Side-chain choices in a minibinder against a PIG-L family deacetylase

The surface covered by the binder is a patchwork of loops and helical segments on a PIG-L family deacetylase from a Candidatus Helarchaeota archaeon. It mixes nonpolar side chains with asparagines, histidines and positively charged residues. The binder is a helical protein of 68 residues. All structures and binding effects described here are computed, and none has been measured.

Target sequence: MVLTRIFFAPHEDDAVLSSGGLILHSLENGINVVIVYMTDGSACYLVNNMDVGKTLEEIAKIRKTEALQCCEVLCVPFSNIQFLEIPDQHLNEPQHFASALDIVKIILNSYSNIEAFVPVAKNPHPDHQATHDIVVKAVEELGIRREIPIYQYGLHRSIRGKADLKFKLTPEMVKKKIEAYNCHRSQKFIKVNDIAAQNDEERFKLLKR

Starting binder: MSEFDFYIIEALREMQKNGNGDPEEELRELMEEFGLTIEELEEIIENIAEFHPELREFREVIRRLKRR

Predicted structure:
């Protein structure tokens, strides 16, 4: 039974920043990889006090294109990429939360041997916290909580203490991760992302059952 | 926005609201939480201060922390 790793990303750059090496490694070793982008990432300039002369709809289209280019570098098949397109900053609102929950349950039911990857809990970013909560709730409502591991990721070395899964990237993998992240041209003004993309160790903590 | 950008910006804003804390110690705690070197945090703060002018005071806080 083929293992499927499903990465739930609040925004278009979160999967490559947290897990680009693990994604490359998984695909290289015959593990199926699915990436689920929860929001459209459209508020990235607004929350940084920037006016780039584009509507939220235009920014969402740019970020979707960048995510597809990023996934191409990571070798993720197009058919394994899902965009829920919830408005950025609004995933925790009840109607959006409920809609995303229904879609995530459908996605989880499409695979039989799953490892799920979600942002760490207790996150001040509402979309990160909502992504974590949606996936956990979906797994519980489907009655599969005991059957699948849920791993929590951070972007840099933010998983403190003992990590339950640590993945060390080769220099070649780091170079490929950076290449994939560089497809996110709209995000290159954010220095912390450059630092995260250069990270040669990805850390994950198993969510206790 | 990435988790680090939002989290760091909100942490710095909270430090400003709570004016009773020791900002150097709070930055040290932030470094430990995210596994950041002082050089990495300095680069992040310089970048944040460019787009969030209200947070520029943390440039001097990190410089003081580096001198220790």
């Amino acid at each position: 039974m083929v293992l499927t790793r499903i990465f739930f990303a609040p925004h278009e750059d979160d999967a490559v920043l947290s897990s680009g090496g693990l994604i490359l490694h998984s695909l290289e070793n015959g593990i199926n990889v699915v990436i689920v982008y929860m929001t459209d990432g459209s508020a990235c300039y607004l929350v940084n006090n920037m006016d780039v002369g584009k509507t939220l709809e235009e920014i969402a289209k740019i970020r979707k294109t960048e995510a597809l280019q990023c996934c191409e570098v990571l070798c993720v098949p197009f058919s394994n990429i899902q965009f829920l397109e919830i408005p950025d900053q609004h995933l925790n609102e009840p109607q959006h939360f409920a809609s995303a929950l229904d879609i995530v349950k459908i996605i989880l039911n499409s695979y039989s041997n799953i490892e799920a990857f979600v942002p760490v809990a207790k996150n001040p970013h509402p979309d990160h916290q909502a992504t974590h909560d949606i996936v956990v709730k979906a797994v519980e409502e489907l009655g599969i909580r005991r059957e699948i591991p849920i791993y929590q990721y951070g972007l840099h070395r933010s998983i403190r203490g003992k990590a339950d899964l640590k993945f060390k990237l080769t220099p070649e993998m780091v170079k490929k991760k950076i290449e994939a992240y560089n497809c996110h041209r709209s995000q290159k003004f954010i220095k912390v992302n450059d630092i995260a993309a250069q990270n040669d160790e990805e850390r994950f903590k198993l969510l206790k059952r | 926005m990435s988790e680090f950008d939002f989290y760091i910006i909100e942490a710095l804003r909270e430090m400003q609201k709570n004016g009773n804390g020791d900002p150097e110690e709070e930055l040290r705690e932030l470094m430990e939480e995210f596994g950041l070197t002082i050089e990495e945090l300095e680069e992040i703060i310089e970048n944040i201060a460019e787009f969030h002018p209200e947070l520029r005071e943390f440039r001097e806080v990190i410089r003081r922390l580096k001198r220790r």

In the starting model, the binder's N-terminus and first helix lie against target residues 123–126, L155 and V192. Its third helix follows target residues 189–195, and the end of that helix and the next loop meet target residues 48–50. Each candidate is made from the best design so far and compared with it.

The first candidate, E40→Q + H52→F, is expected to reduce affinity. Binder E40, in the third helix, forms a salt bridge with target R157 and touches I195, while binder H52, in the following loop, hydrogen bonds to target N48 and N49. The mutations remove a charge and a polar ring together, so their effects cannot be separated here. The candidate has no reliable bound model.

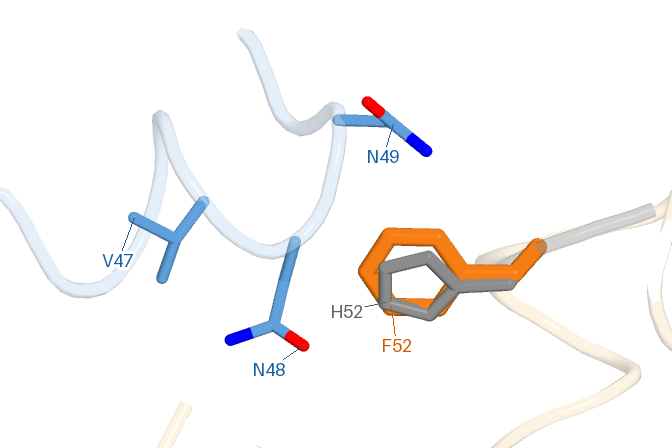
H52→F, with the candidate overlaid on the earlier pose near target V47, N48 and N49; the old side chain is gray, the new one orange and the target blue. Dashes in these pictures mark polar contacts in a single prediction; the description keeps to bonds found in a majority of the models.

With H52→F alone, computed binding goes down sharply, and the binder's placement is again uncertain. Phenylalanine keeps a flat ring but lacks the nitrogens with which histidine makes hydrogen bonds. The target's N48 and N49 therefore seem to need a polar partner.

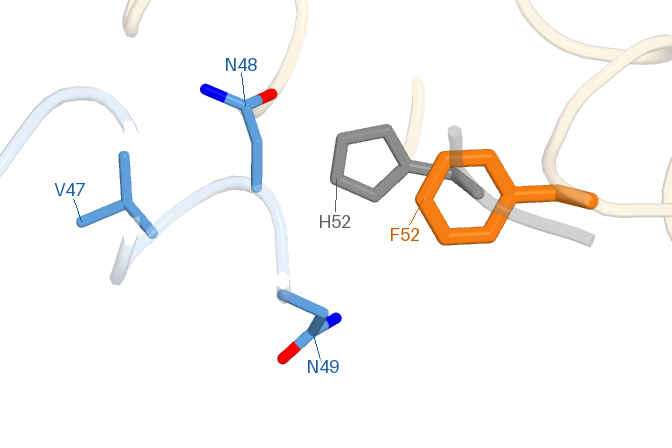
H52→F beside target V47, N48 and N49.

E33→S + I44→H is predicted to be deleterious. Binder E33, in the second helix, only grazes target R157, S158 and R160, whereas I44, in the third, rests against target V192 and I195. A polar histidine may suit that nonpolar pair poorly, but the loss of an acid near two arginines could also matter. No dependable pose emerges to help decide.

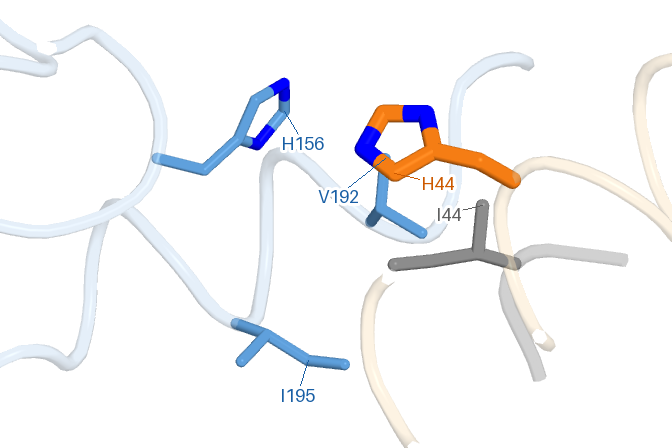
I44→H with target H156, V192 and I195.

Computed binding goes down with F34→D. Binder F34, in the second helix, lies against target S158. Aspartate might seem a good match for the arginines nearby, but the model finds no settled arrangement. The large ring may supply packing that a short, charged side chain cannot.

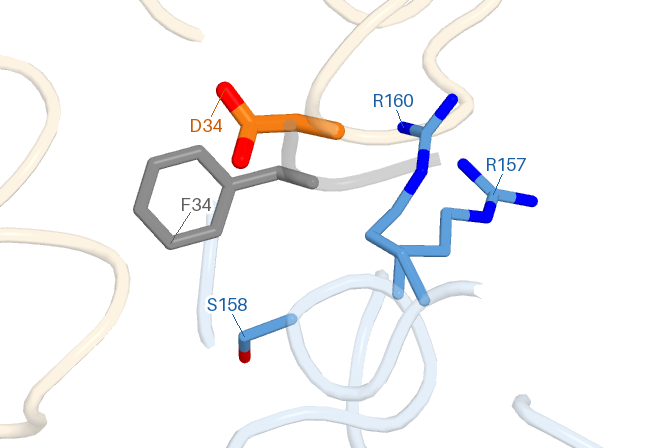
F34→D near target R157, S158 and R160.

I9→L, in the first helix, is expected to reduce affinity. Binder I9 has only a marginal contact with target N48, and the leucine version cannot be placed with confidence. The contacts do not explain why so conservative a mutation matters.

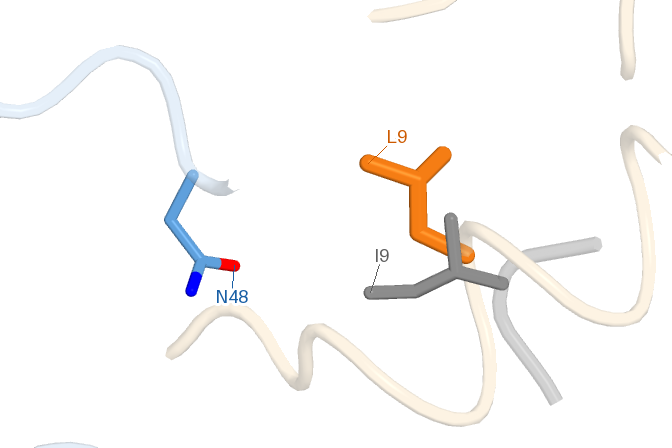
I9→L near target N48.

The prediction for I44→Y is deleterious. Isoleucine fits against target V192 and I195 with a compact, branched hydrocarbon. Tyrosine is considerably longer and ends in a hydroxyl, so it may crowd the two surfaces, although the resulting complex is too uncertain to show a clash.

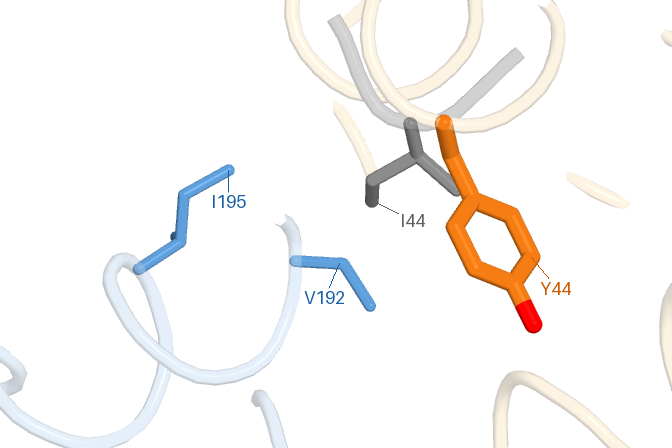
I44→Y against target V192 and I195.

N47→M lowers computed binding. From the third helix, binder N47 hydrogen bonds to the backbone of target F189 and K191 and also lies against K191. Methionine has no amide with which to keep those bonds, a likely reason that the candidate lacks a well-defined pose.

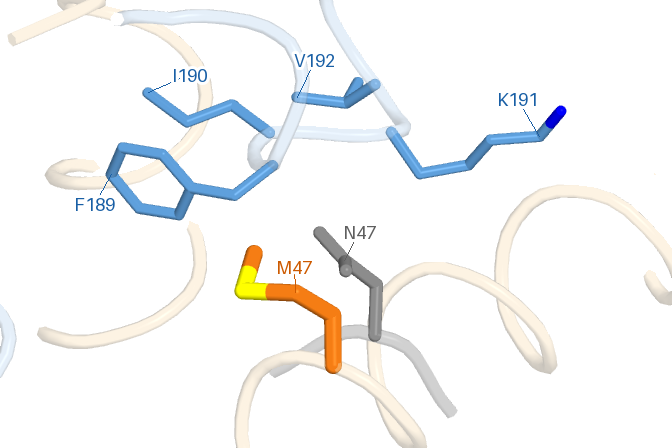
N47→M beside target F189, I190, K191 and V192.

F6→N + E43→D is predicted to be strongly deleterious, with no trustworthy model of the complex. Binder F6, in the first helix, covers target P124, H125 and P126, and E43, in the third, lies along target K191. Proline rings are good partners for an aromatic face, which asparagine lacks. Aspartate keeps the charge of E43 but shortens its reach. Either mutation could contribute.

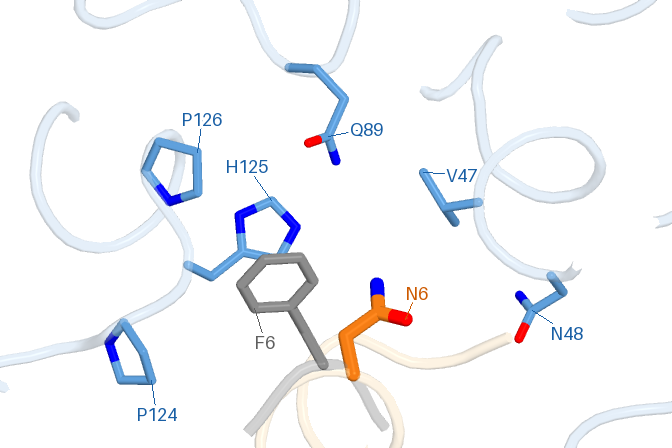
F6→N, overlaid on the earlier pose, near target P124, H125 and P126.

For N47→L + H52→Y, the expectation is reduced affinity. Leucine resembles asparagine in shape but cannot bond to the backbone of target F189 and K191. Tyrosine does have a polar group, though it sits farther out than the histidine nitrogens that serve target N48 and N49. The pose is unresolved, and neither mutation can be singled out.

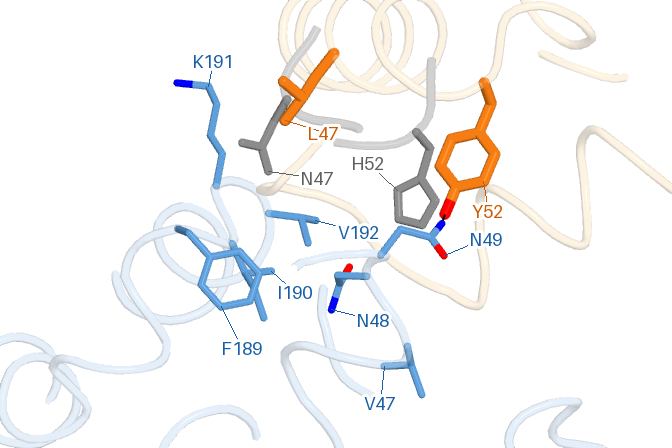
N47→L + H52→Y, with target N48, N49, F189 and K191 among the residues shown.

F4→A is expected to enhance affinity. In the first helix, binder F4 touches target L155, H156 and V192, while alanine touches only V192. The lost contacts do not themselves explain a gain, but the bulky ring may keep the rest of the binder from settling against the target. This candidate becomes the best design so far, and A4 is carried forward.

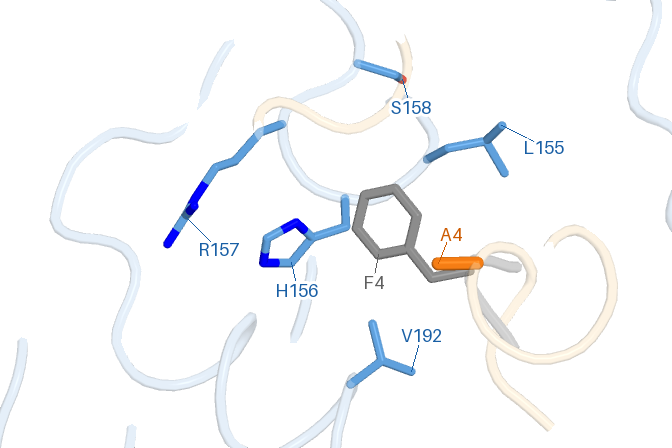
F4→A near target L155, H156 and V192.

On this background, I44→M + N47→E sends computed binding far down and leaves the pose in doubt. Methionine replaces the branched side chain at target V192 and I195 with a longer, flexible one. Glutamate, unlike asparagine, cannot donate a hydrogen bond to the backbone around target F189 and K191. Both are plausible causes.

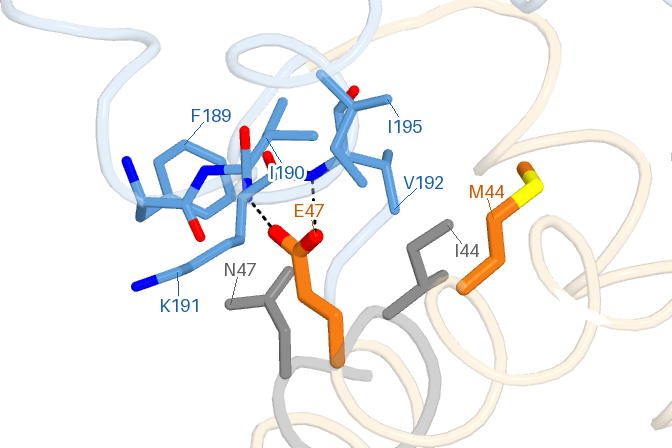
I44→M + N47→E along target F189, K191, V192 and I195.

E40→R + E43→D is expected to reduce affinity greatly. In the best design so far, binder E40 and E43 form salt bridges with target R157 and K191, respectively. Arginine puts a positive charge opposite another, and aspartate may fall short of the lysine. These remain inferences, since the mutations come together and give no credible bound structure.

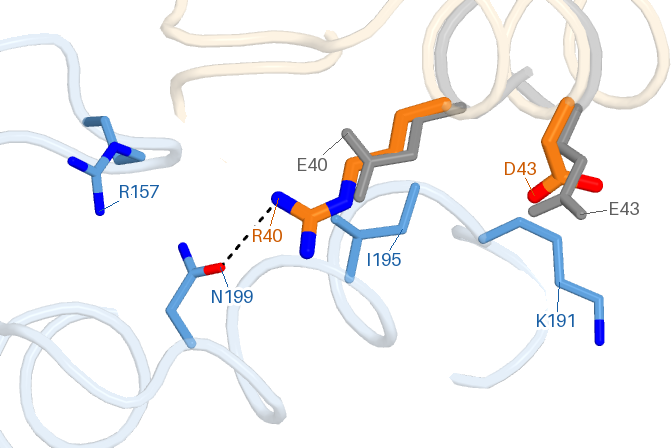
E40→R + E43→D with target R157, K191 and I195.

I44→Y, now made alongside A4, is predicted to be strongly deleterious. The isoleucine it replaces still meets target V192 and I195, and tyrosine again yields no stable placement. The same direction on two backgrounds supports the idea that this position has little room for a ring.

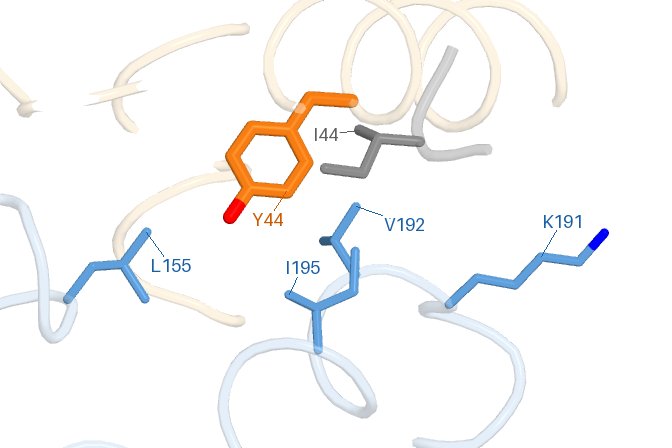
I44→Y near target L155, K191, V192 and I195.

Computed binding falls steeply with L36→R, and the bound arrangement becomes unclear. Binder L36, in the loop between the second and third helices, only brushes target H156 and R157. Such light contact does not account for the loss, though repulsion from R157 or disturbed packing within the binder might.

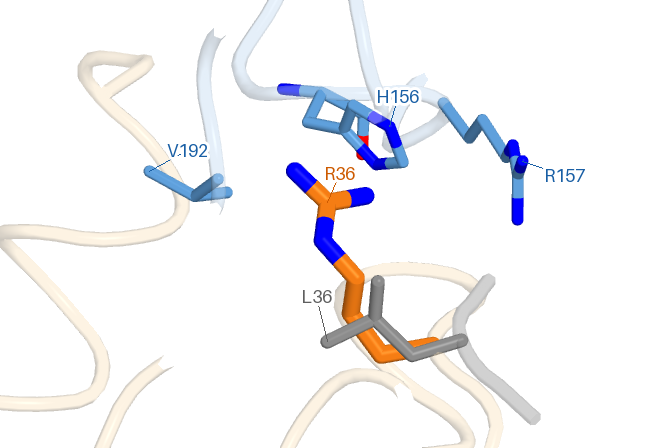
L36→R, overlaid on the earlier pose, near target H156, R157 and V192.

D5→H is predicted to be beneficial. Binder D5, in the first helix, lies against target I190 and V192. Histidine keeps both contacts and adds a hydrogen bond to target N48. A largely neutral ring probably suits the nonpolar neighbors better than a carboxylate does. The gain comes even though binder E3 loses a hydrogen bond to the backbone of target L155 and binder F6 loses contact with target P126. H5 joins A4 in the best design so far.

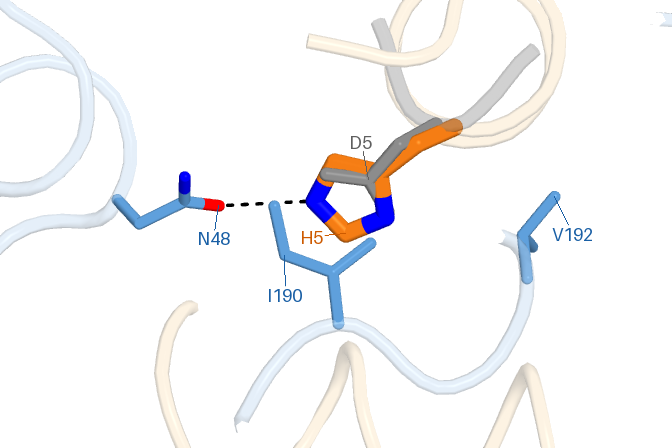
D5→H with target N48, I190 and V192.

E40→Q by itself is predicted to be neutral. Glutamine gives up the salt bridge with target R157 but still touches I195. Elsewhere, binder F6 regains target P126, and the backbone of binder E33 bonds to that of target R157, which may compensate. The salt bridge thus appears dispensable on this background. With no clear gain, E40 stays.

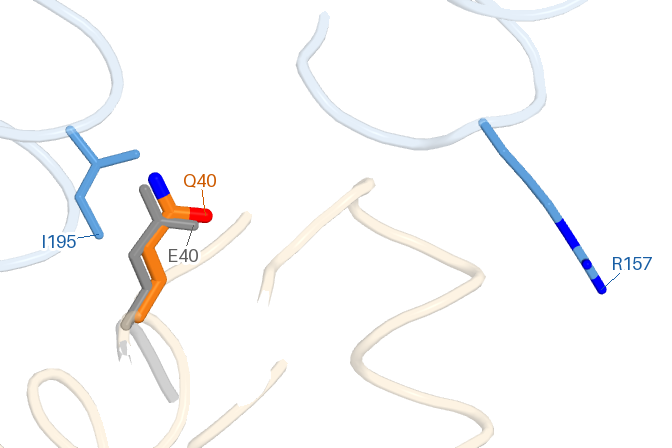
E40→Q beside target R157 and I195.

With E3→L + I44→V, computed binding goes up. Binder E3, in the first helix, hydrogen bonds to target N123 and touches L155. Leucine trades that bond for broader packing against target N123, P124, G154 and L155. Valine at binder position 44 keeps target V192 but no longer reaches I195, and binder H5 loses its contact with V192. Wider nonpolar coverage or a smaller side chain at 44 could explain the gain, but neither mutation is tested alone. Both are carried forward.

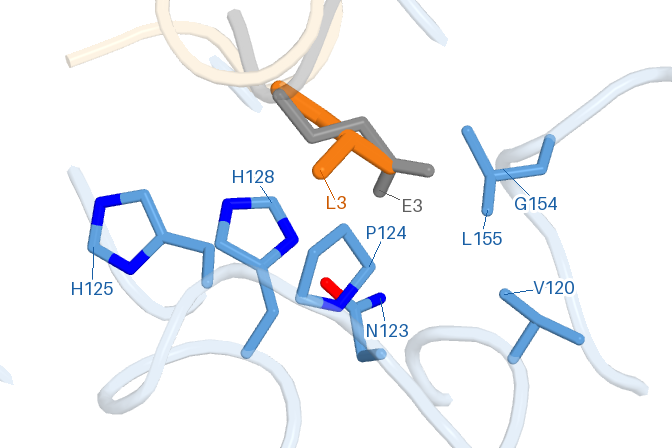
E3→L among target N123, P124, G154 and L155.

M1→K + Y7→I is expected to reduce affinity substantially. Binder M1 touches target V47 and hydrogen bonds through its backbone to target H11. Lysine lies against H11, V47 and H125 but lacks that bond. In the first helix, binder Y7 covers target P124 and L155, whereas isoleucine makes no lasting target contact. Binder L3 also loses L155. Both the lost bond and the thinner packing may contribute.

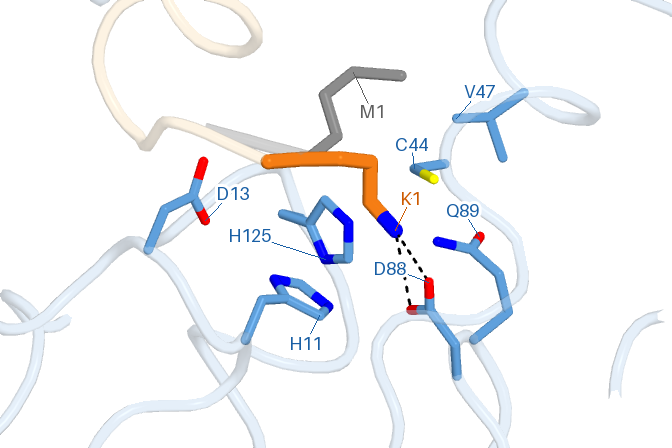
M1→K near target H11, V47 and H125.

The best design overall carries E3→L + F4→A + D5→H + I44→V. Its interface is modelled with confidence, and its predicted binding is far better than that of the starting design.

Final binder: MSLAHFYIIEALREMQKNGNGDPEEELRELMEEFGLTIEELEEVIENIAEFHPELREFREVIRRLKRR

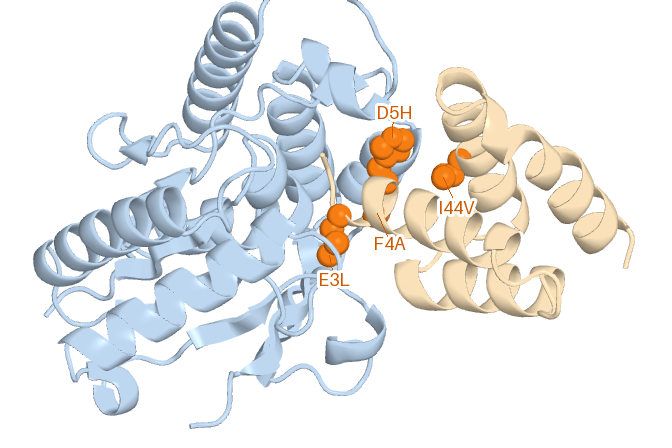
The whole final complex, with the target pale blue, the binder pale orange and the side chains that differ from the start as orange spheres.

Against this target, the predictions favor a first helix with a small residue at binder position 4, next to target V192, and a histidine at 5 that can lie on target I190 while bonding to N48. Leucine at 3 and aromatic rings at 6 and 7 cover target residues 123–125 and L155, and M1 supplies a backbone bond to target H11. The evidence for positions 1, 3, 6 and 7 comes only from paired mutations.

Farther along the binder, the predictions favor keeping I9, F34 and L36, with a compact, branched residue at 44 facing target V192. Asparagine at 47 serves the backbone of target F189 and K191, and histidine at 52 serves target N48. Glutamate at 43 pairs with target K191, while position 40 accepts glutamate or glutamine. The choices to avoid are a bulky ring at 4 or 44, aspartate at 34, arginine at 36, and nonpolar replacements that remove the hydrogen bonds at 47 and 52.